# Reading a minibinder interface, substitution by substitution

The target is a bacterial VCBS repeat-containing protein, and the sequence used here may be just one domain of it.

Target sequence: MFLTPCDLDRDGRVDVAVAVRGGDLLYFRCERLRPLTWRTWPIHMPPGTGTGKAVAAGDLNLDGRVDLVVSCENARGRSGVFWLSWRGSVFDAEWDAHEISGREEGTKYDLVRLIDLDEDGDLDVLTCEERDNLGVIWYENPTR

Starting binder, a 70-residue minibinder: QEVSEEEFLRLVEKLFDLLETDPEFRRAVRRLFRRVPTVNGFKLERLPGEGKEAVREDENGNLVVPGYRQ

In silico complex, binder last:
């Protein structure tokens, strides 16, 4: 389980997103700075995924909204890496799911980062797979 | 023996940190990735090492990516 700093609603405060074993992703929003207070919002895992492991945040489809990429363990026959986009509000529990890894290979994905590796202006997904020895993986973003 | 999952993860984190912060390293390592067929829209590329052997550490603690050395 990894905590990822992010500003999903672009309010200028650092929030946190995390994958939790056996449950929804959790978005911990900073509500106030003095005193420091937090509120928690669930974001549903799509059906047919492994167990959430790591989360990265960034604008994958270049629509100006922060998206989430999730890597999973226990992903044999299930999605191991996917991304989520929101439409109405970051506070909705239902986000749109988009496949990255597919379900045909990989069991235990772990660390995930969003990096513009080929310097084309869109964020790519870098991860690693530990159980089936797929190694270090770059999913090149087709957005541009 | 075999690289443990914990050691692999530590080295991958070091790799990704360098890819984020060092443009010359990023460009050099990008050239080492090799295309693998996929059907899912994203183009899948992998470093050429076998599994957890895709990253290593030399005796001085320097990150080693097969095909590149700083």
């Amino acid at each position: 389980m990894f905590l990822t700093p992010c500003d999903l609603d672009r309010d200028g405060r650092v929030d946190v997103a995390v994958a939790v074993r056996g449950g929804d992703l959790l978005y911990f929003r900073c509500e106030r700075l003095r005193p420091l207070t937090w509120r928690t919002w669930p974001i549903h895992m799509p059906p047919g995924t492994g167990t959430g492991k790591a989360v990265a945040a960034g604008d994958l489809n270049l629509d100006g909204r922060v998206d989430l990429v999730v890597s999973c363990e226990n992903a044999r026959g299930r999605s191991g890496v996917f991304w989520l986009s929101w439409r109405g509000s970051v506070f909705d529990a239902e986000w749109d799911a988009h496949e990255i890894s597919g379900r045909e290979e990989g069991t235990k994905y772990d660390l995930v980062r969003l990096i513009d590796l080929d310097e084309d202006g869109d964020l790519d997904v870098l991860t690693c797979e530990e159980r089936d020895n797929l190694g270090v993986i770059w999913y090149e973003n087709p957005t541009r | 023996q075999e690289v443990s999952e914990e050691e692999f993860l530590r080295l991958v984190e070091k790799l990704f940190d360098l890819l984020e912060t060092d443009p010359e390293f990023r460009r050099a390592v990008r050239r080492l990735f090799r295309r693998v067929p996929t059907v899912n829209g994203f183009k899948l590329e992998r470093l050429p090492g076998e599994g957890k052997e895709a990253v290593r550490e030399d005796e001085n603690g320097n990150l080693v990516v097969p095909g590149y050395r700083q």

The site spans several target strands and their loops. It offers nonpolar side chains such as L111, L117, V136 and W138, charged ones such as R113, E119, E130 and E140, and an exposed strand edge running from V136 to E140. The binder meets it with two helices, a short strand and nearby loops.

All structures and changes in binding described here are computed, and none has been checked by measurement. Each mutant is compared with the baseline, the best design up to that point. The substituted residue always belongs to the binder.

## 1. What happens with E50Q?

E50 sits in a binder loop and has no stable contact with the target. Glutamine keeps its approximate shape but removes its charge.

Prediction: The mutant ranks about level with the baseline, which stays in place. Q50 only grazes the target's N133, so the charge here seems to matter little.

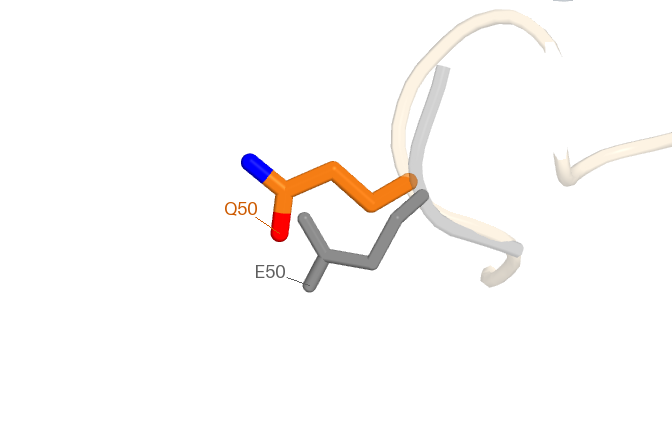
Close-up of E50Q, with the old side chain in gray and the new one in orange; target residues are blue in these views, but none is near enough to appear here. The close-ups each come from a single predicted structure, whose polar contacts are dashed; some don't hold up in repeat predictions, and the text doesn't count them.

## 2. How does helix 2 respond to R30W?

R30 lies against the target's L117 and W138. Tryptophan replaces its flexible, positively charged side chain with a rigid aromatic one.

Prediction: The modelled interface deteriorates, and R30 stays. W30 keeps both contacts and also reaches the target's D118. A likely explanation is that arginine can pack with its carbon stem while its tip complements the acidic D118 and E119, whereas tryptophan offers only the packing.

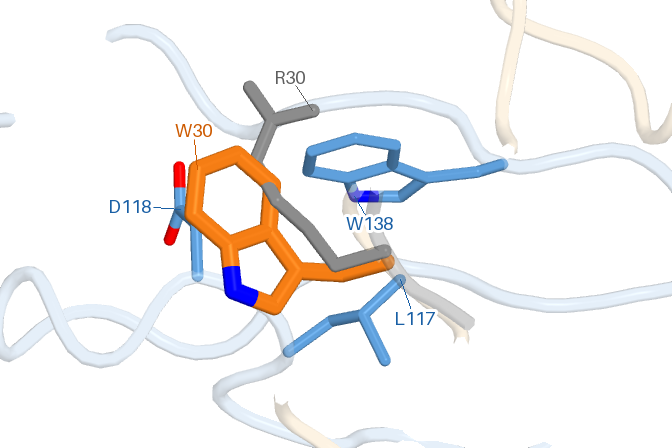
R30W beside target residues L117, D118 and W138.

## 3. What does A28E do?

A28, also in helix 2, makes no lasting contact with the target. The substitution adds length and a negative charge.

Prediction: The ranking is essentially unchanged, and the baseline keeps alanine. E28 does not engage the target either, which probably explains the tolerance.

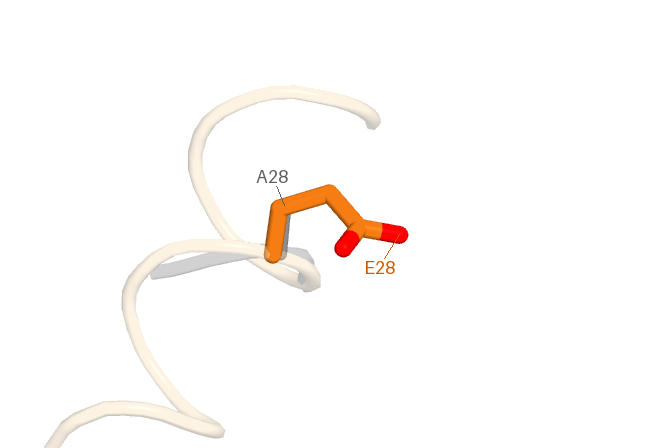
Close-up of A28E, with no target residue near enough to draw.

## 4. What follows from F33H?

F33, in the loop after helix 2, rests on the target's L117, V136 and W138. Histidine is also a ring, but smaller and more polar.

Prediction: The substitution is predicted to weaken binding and is dropped. H33 holds on to W138 alone. The binder's A54 picks up a contact with the target's V136, but this apparently cannot replace a hydrophobic ring that bridges the patch.

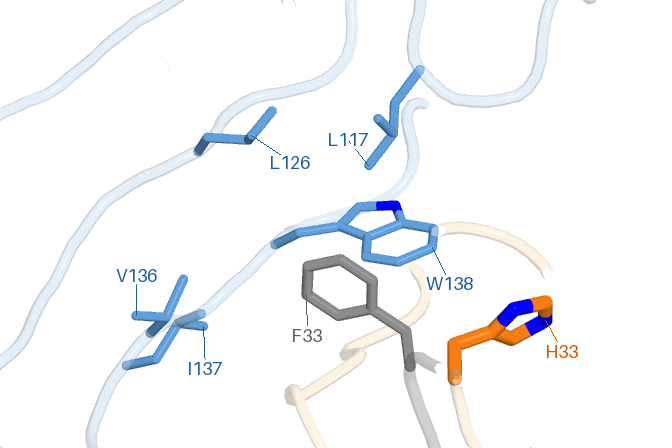
F33H with target residues L117, L126, V136, I137 and W138.

## 5. How does D17W compare?

D17 in helix 1 forms a salt bridge with the target's R113. Tryptophan exchanges that charge for a large ring.

Prediction: The mutant ranks much like the baseline and is not adopted. W17 finds no steady partner, and the binder's E20 also loses its bridge to R113, while the binder's V12 gains packing on the target's L111. These salt bridges may contribute little, as is common where water competes for the charges, or the new packing may offset their loss.

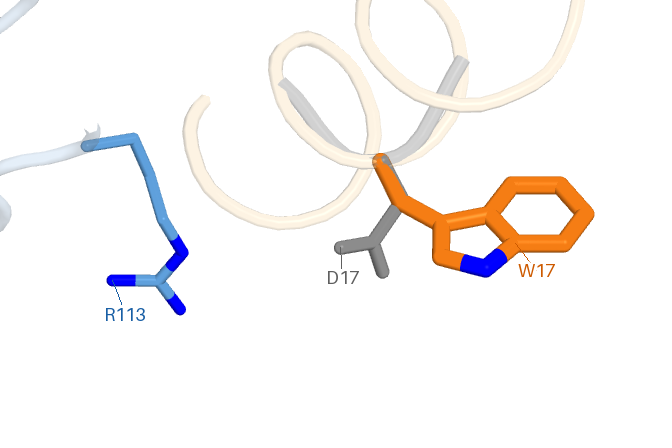
D17W near the target's R113.

## 6. What comes of G51A?

The loop residue G51 brushes the target's N133, L134 and G135. Alanine adds a methyl group and restricts the backbone.

Prediction: No clear change in binding is expected, so glycine remains. A51 settles against N133, but a small contact with a polar loop residue seems to be worth little.

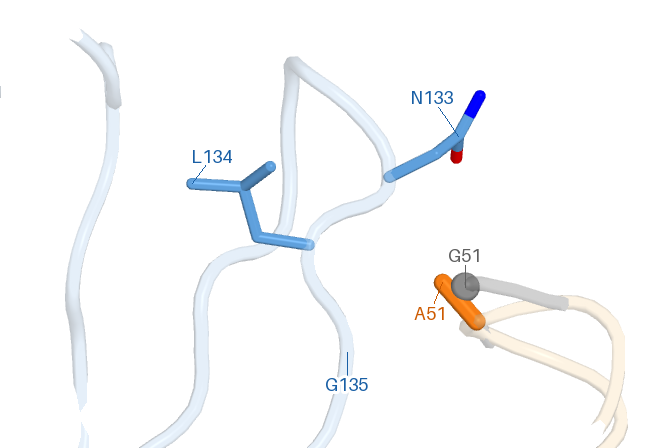
G51A alongside target residues N133, L134 and G135.

## 7. How does the strand respond to R46I?

R46, on the binder's strand, leans on the target's L134. Isoleucine is shorter, uncharged and common in strands.

Prediction: The modelled interface holds steady, and R46 is retained. I46 only skims the target's L134, V136 and I137. Its good fit to a strand backbone may balance the looser packing, though the contacts alone do not settle this.

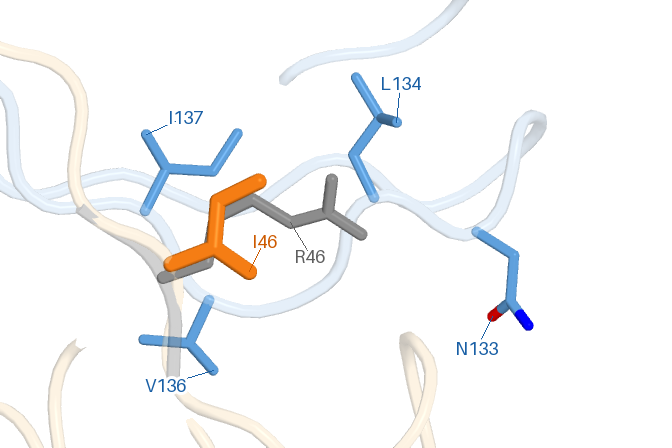
R46I with target residues N133, L134, V136 and I137.

## 8. What is the effect of E5V?

E5, near the start of helix 1, forms a salt bridge with the target's K108. It also presses against the target's E130, bringing like charges together. Valine is short and neutral.

Prediction: The mutant ranks far better and becomes the baseline. V5 makes only glancing contact with E130, and the binder shifts its pose. Binder V12 gains packing on the target's L111 and V136, and binder L19 on I115. Meanwhile, binder F8 and L15 leave V136, and binder E13 leaves L111.

Relief of the repulsion with E130 plausibly outweighs the lost salt bridge, although the repacking may contribute too. A salt bridge is best judged together with the other charges around it.

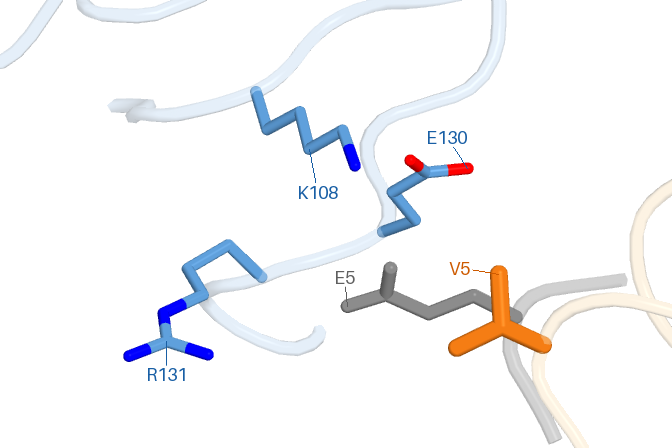
E5V with target residues K108, E130 and R131.

## 9. What happens with F42Q?

F42 sits in the loop just before the binder's strand. In the current pose it packs against the target's E140 and makes a backbone hydrogen bond with W138. Glutamine replaces its ring with a flexible polar side chain.

Prediction: Binding is predicted to weaken sharply, and F42 stays. The mutant cannot be placed on the target with confidence, so its contacts are unknown. Glutamine could make the same backbone bond, which suggests that the ring itself helps seat this segment.

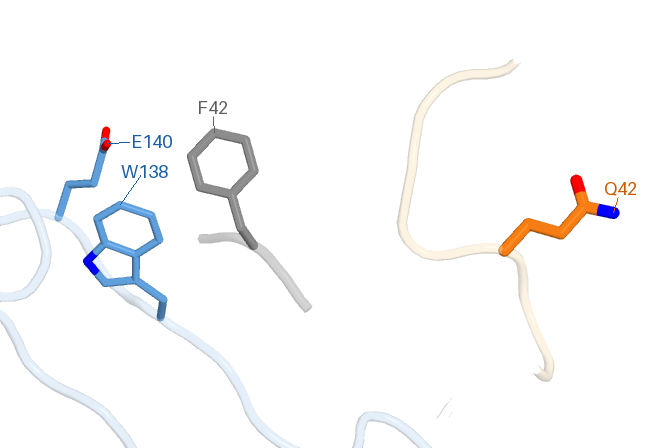
F42Q laid onto the earlier design's pose, with target residues W138 and E140.

## 10. What does P23K do to the interface?

P23, at the start of helix 2, is only just in contact with the target's E119. Lysine brings a positive charge and a freer backbone.

Prediction: This mutant ranks worse and is set aside. K23 still only grazes E119 and forms no salt bridge. The pose shifts: binder F8 and L15 regain the target's V136 as V12 loses it, binder L19 moves from I115 to L117, and binder E20 stops packing on R113. These exchanges do not clearly explain the decline, but proline may help define the start of the helix.

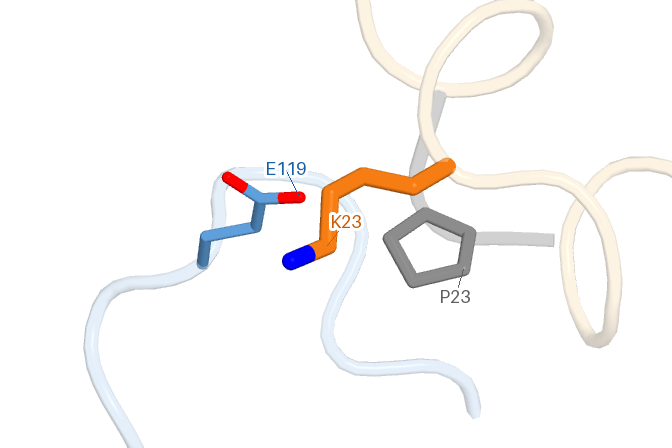
P23K near the target's E119.

## 11. How does R26K compare?

R26 in helix 2 lies across the target's I115 and L117. Lysine keeps the positive charge with a smaller tip.

Prediction: The two rank about equally, and arginine stays. K26 packs against the target's L117 and E119 and hydrogen-bonds to the backbone of D116, while binder F42 gains packing on W138. Either long, basic side chain appears to suit this mix of nonpolar and acidic surface.

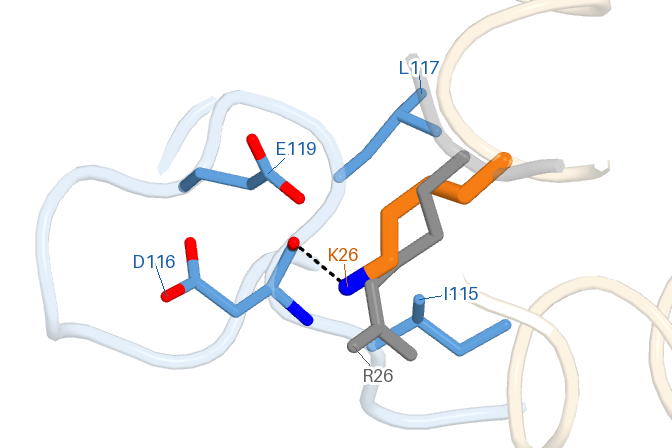
R26K with target residues I115, D116, L117 and E119.

## 12. What follows from E45S?

E45 belongs to the binder's strand and has no persistent target contact in the current baseline. In the starting design, it paired with the target's W138 and lay close to the like-charged E140. Serine is small and neutral.

Prediction: The substitution is predicted to boost binding, and it joins E5V in the baseline. S45 packs on W138 and makes a backbone hydrogen bond with it. Removing the negative charge probably lets the strand pair here without repulsion from E140.

The pose shifts as well. Binder F8 and L15 return to the target's V136 while V12 leaves it, binder L19 trades I115 for L117, and binder E20 loses packing on R113. The same exchanges accompany P23K, which ranks worse, so they are unlikely to explain the gain alone.

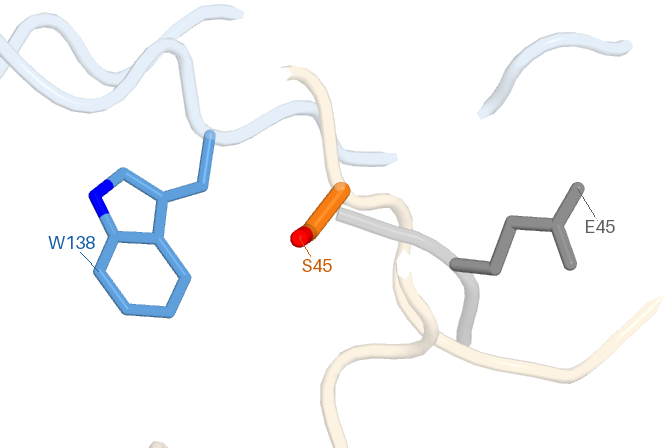
E45S at the target's W138, with the old binder laid onto the new pose.

## 13. What comes of E20D?

E20, at the end of helix 1, forms a salt bridge with the target's R113 and touches I115. Aspartate carries the same charge on a shorter side chain.

Prediction: Modelled binding is about the same, so E20 remains. D20 keeps the I115 contact but loses the bridge, while binder N40 gains a hydrogen bond to the backbone of the target's I100. As with D17W, this bridge to R113 looks dispensable.

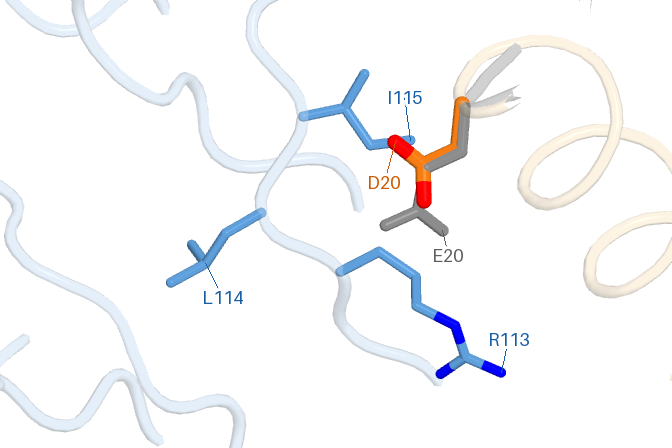
E20D with target residues R113, L114 and I115.

## 14. What is the effect of N60D?

N60 lies in a binder loop with no regular target contact. Aspartate has a similar shape and adds a negative charge.

Prediction: The ranking hardly moves, and the baseline stands. D60 also stays clear of the target, so its charge presumably has little to attract or repel there.

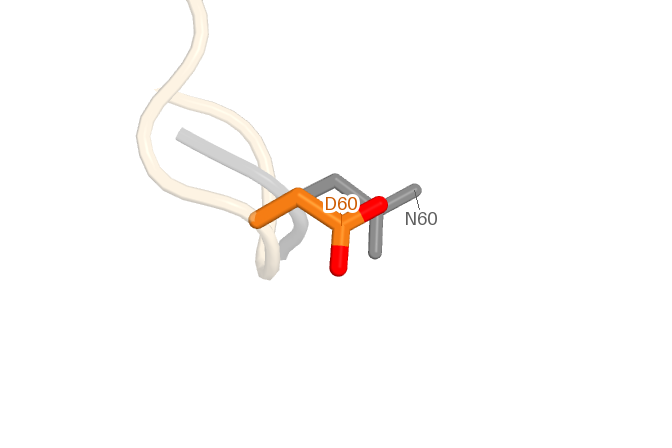
Close-up of N60D, with no target residue within drawing range.

## 15. How does helix 2 respond to L32A?

L32 makes no sustained contact with the target. Alanine removes most of its hydrophobic side chain.

Prediction: The substitution is predicted to diminish binding and is not kept. A32 does not engage the target either. Binder R35 even gains a salt bridge with the target's E140, and binder N40 a hydrogen bond to the I100 backbone, so the contacts do not account for the loss. Leucine may support the binder's own fold beside F33.

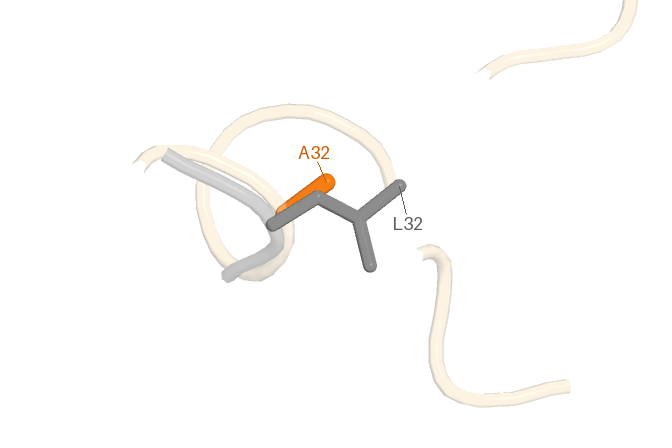
Close-up of L32A, with no target residue close enough to show.

## 16. What happens with N40K?

The loop residue N40 lightly touches the target's E99, I100, S101 and G102. Lysine is longer and positively charged.

Prediction: The modelled interface deteriorates, and asparagine stays. K40 makes no steady contact, despite the acidic E99 nearby. The compact asparagine may fit this loop better, and in some other mutants it hydrogen-bonds to the target's I100 backbone.

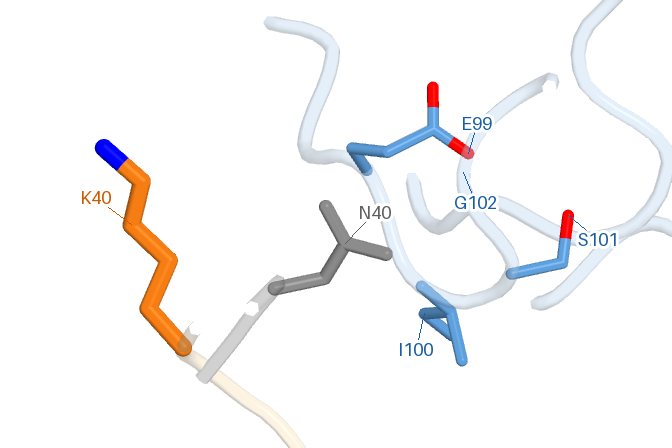
N40K with target residues E99, I100, S101 and G102.

## 17. How does S45H compare?

S45 packs on the target's W138 and pairs with its backbone. Histidine puts a larger, mostly uncharged polar ring in its place.

Prediction: The mutant ranks on a par with the baseline, which keeps serine. H45 preserves both interactions and adds a hydrogen bond to the target's E140, while binder F33 loses contact with L126. Since serine and histidine do equally well, the earlier gain probably reflects the loss of glutamate's charge more than a need for small size.

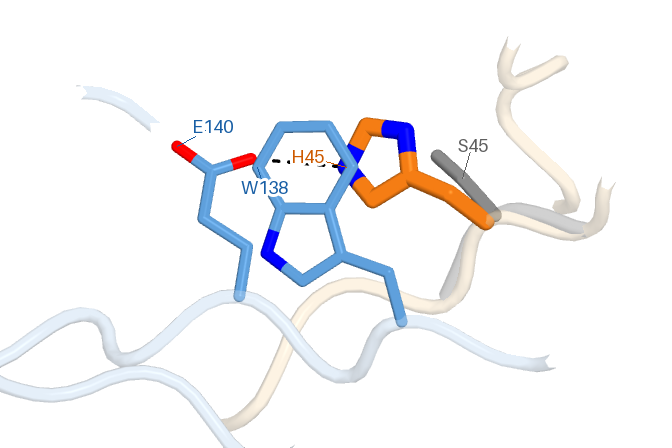
S45H with target residues W138 and E140.

## 18. What does K52P do?

K52, in the loop after the binder's strand, makes slight contact with the target's E130. Proline removes the charge and constrains the backbone.

Prediction: The mutant ranks worse, so K52 is retained. P52 just brushes the target's N133. Binder R46 loses a salt bridge with the target's E105, although binder N40 gains its bond to the I100 backbone. A stiffer loop may disturb the adjoining strand, and losing a positive charge near E130 could add to the cost.

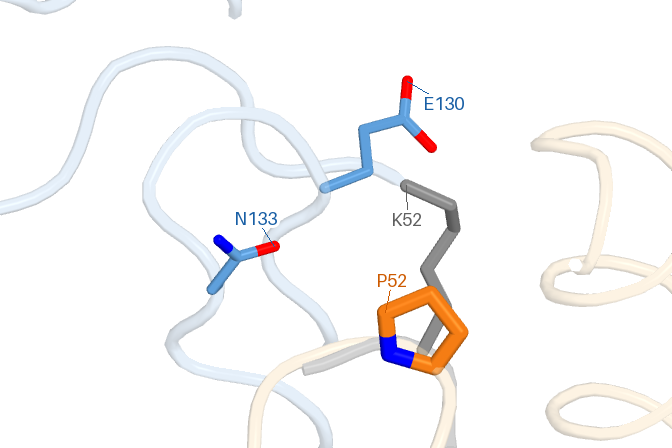
K52P near target residues E130 and N133.

## 19. What follows from F8M?

F8 in helix 1 nestles against the target's C128, E130, G135 and V136. Methionine is also hydrophobic, but slimmer and more flexible.

Prediction: The mutant ranks far worse, and F8 stays. M8 retains only the E130 contact. Binder R46 also loses packing on the target's I137, while binder R35 gains a salt bridge with E140. This surface seems to need a broad, flat ring, and hydrophobicity alone is apparently insufficient.

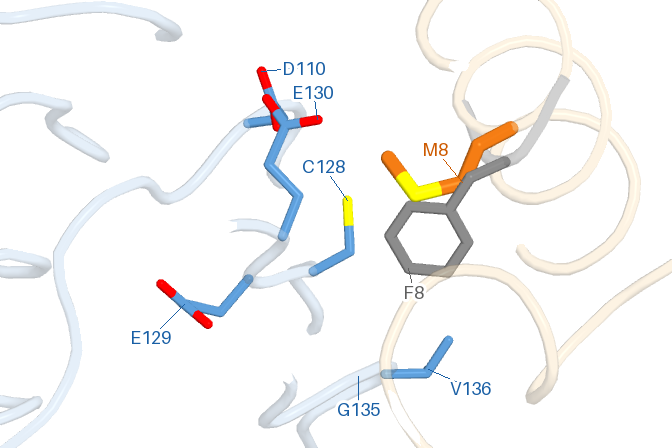
F8M with target residues D110, C128, E129, E130, G135 and V136.

## What this target wants from a binder

The best design carries E5V and E45S. It ranks far better than the start, and its interface is predicted with confidence.

Final binder sequence: QEVSVEEFLRLVEKLFDLLETDPEFRRAVRRLFRRVPTVNGFKLSRLPGEGKEAVREDENGNLVVPGYRQ

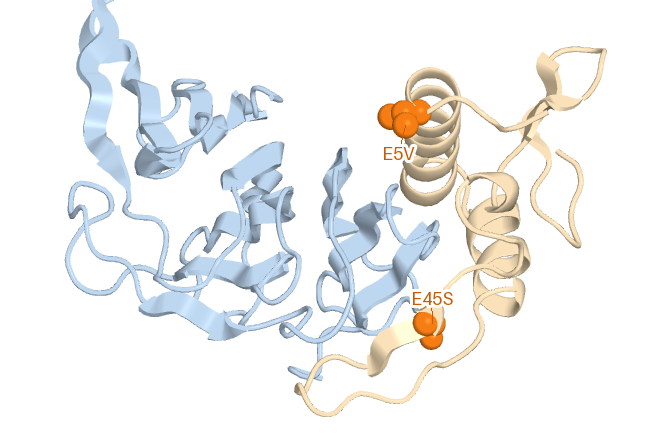
The whole final complex, with the target in pale blue, the binder in pale orange and the side chains that differ from the start as orange spheres.

The predictions favor phenylalanine at binder positions 8, 33 and 42. In the final model, F8 covers the target's C128, E130, G135 and V136, and F33 spans L117, L126, V136 and W138. F42 rests on W83, I100 and the stretch from Y139 to P142. Binder V12, L15, F16 and L19 extend the hydrophobic face, and binder K43, S45 and L47 pair with the backbone of the target's E140, W138 and V136. Apart from position 45, these supporting positions are untested.

The models also favor uncharged residues at binder positions 5 and 45, near the target's E130 and E140: valine at the first, and serine or histidine at the second. Near the target's acidic D116 to E119 loop, they prefer arginine to tryptophan at position 30 and accept arginine or lysine at 26. The salt bridges from binder D17 and E20 to the target's R113 appear more negotiable.

The predictions argue against placing acids beside the target's glutamates, or trading the anchoring rings for slimmer or more polar side chains. They also favor keeping binder P23, L32, N40 and K52, which seem to matter despite having little direct contact with the target.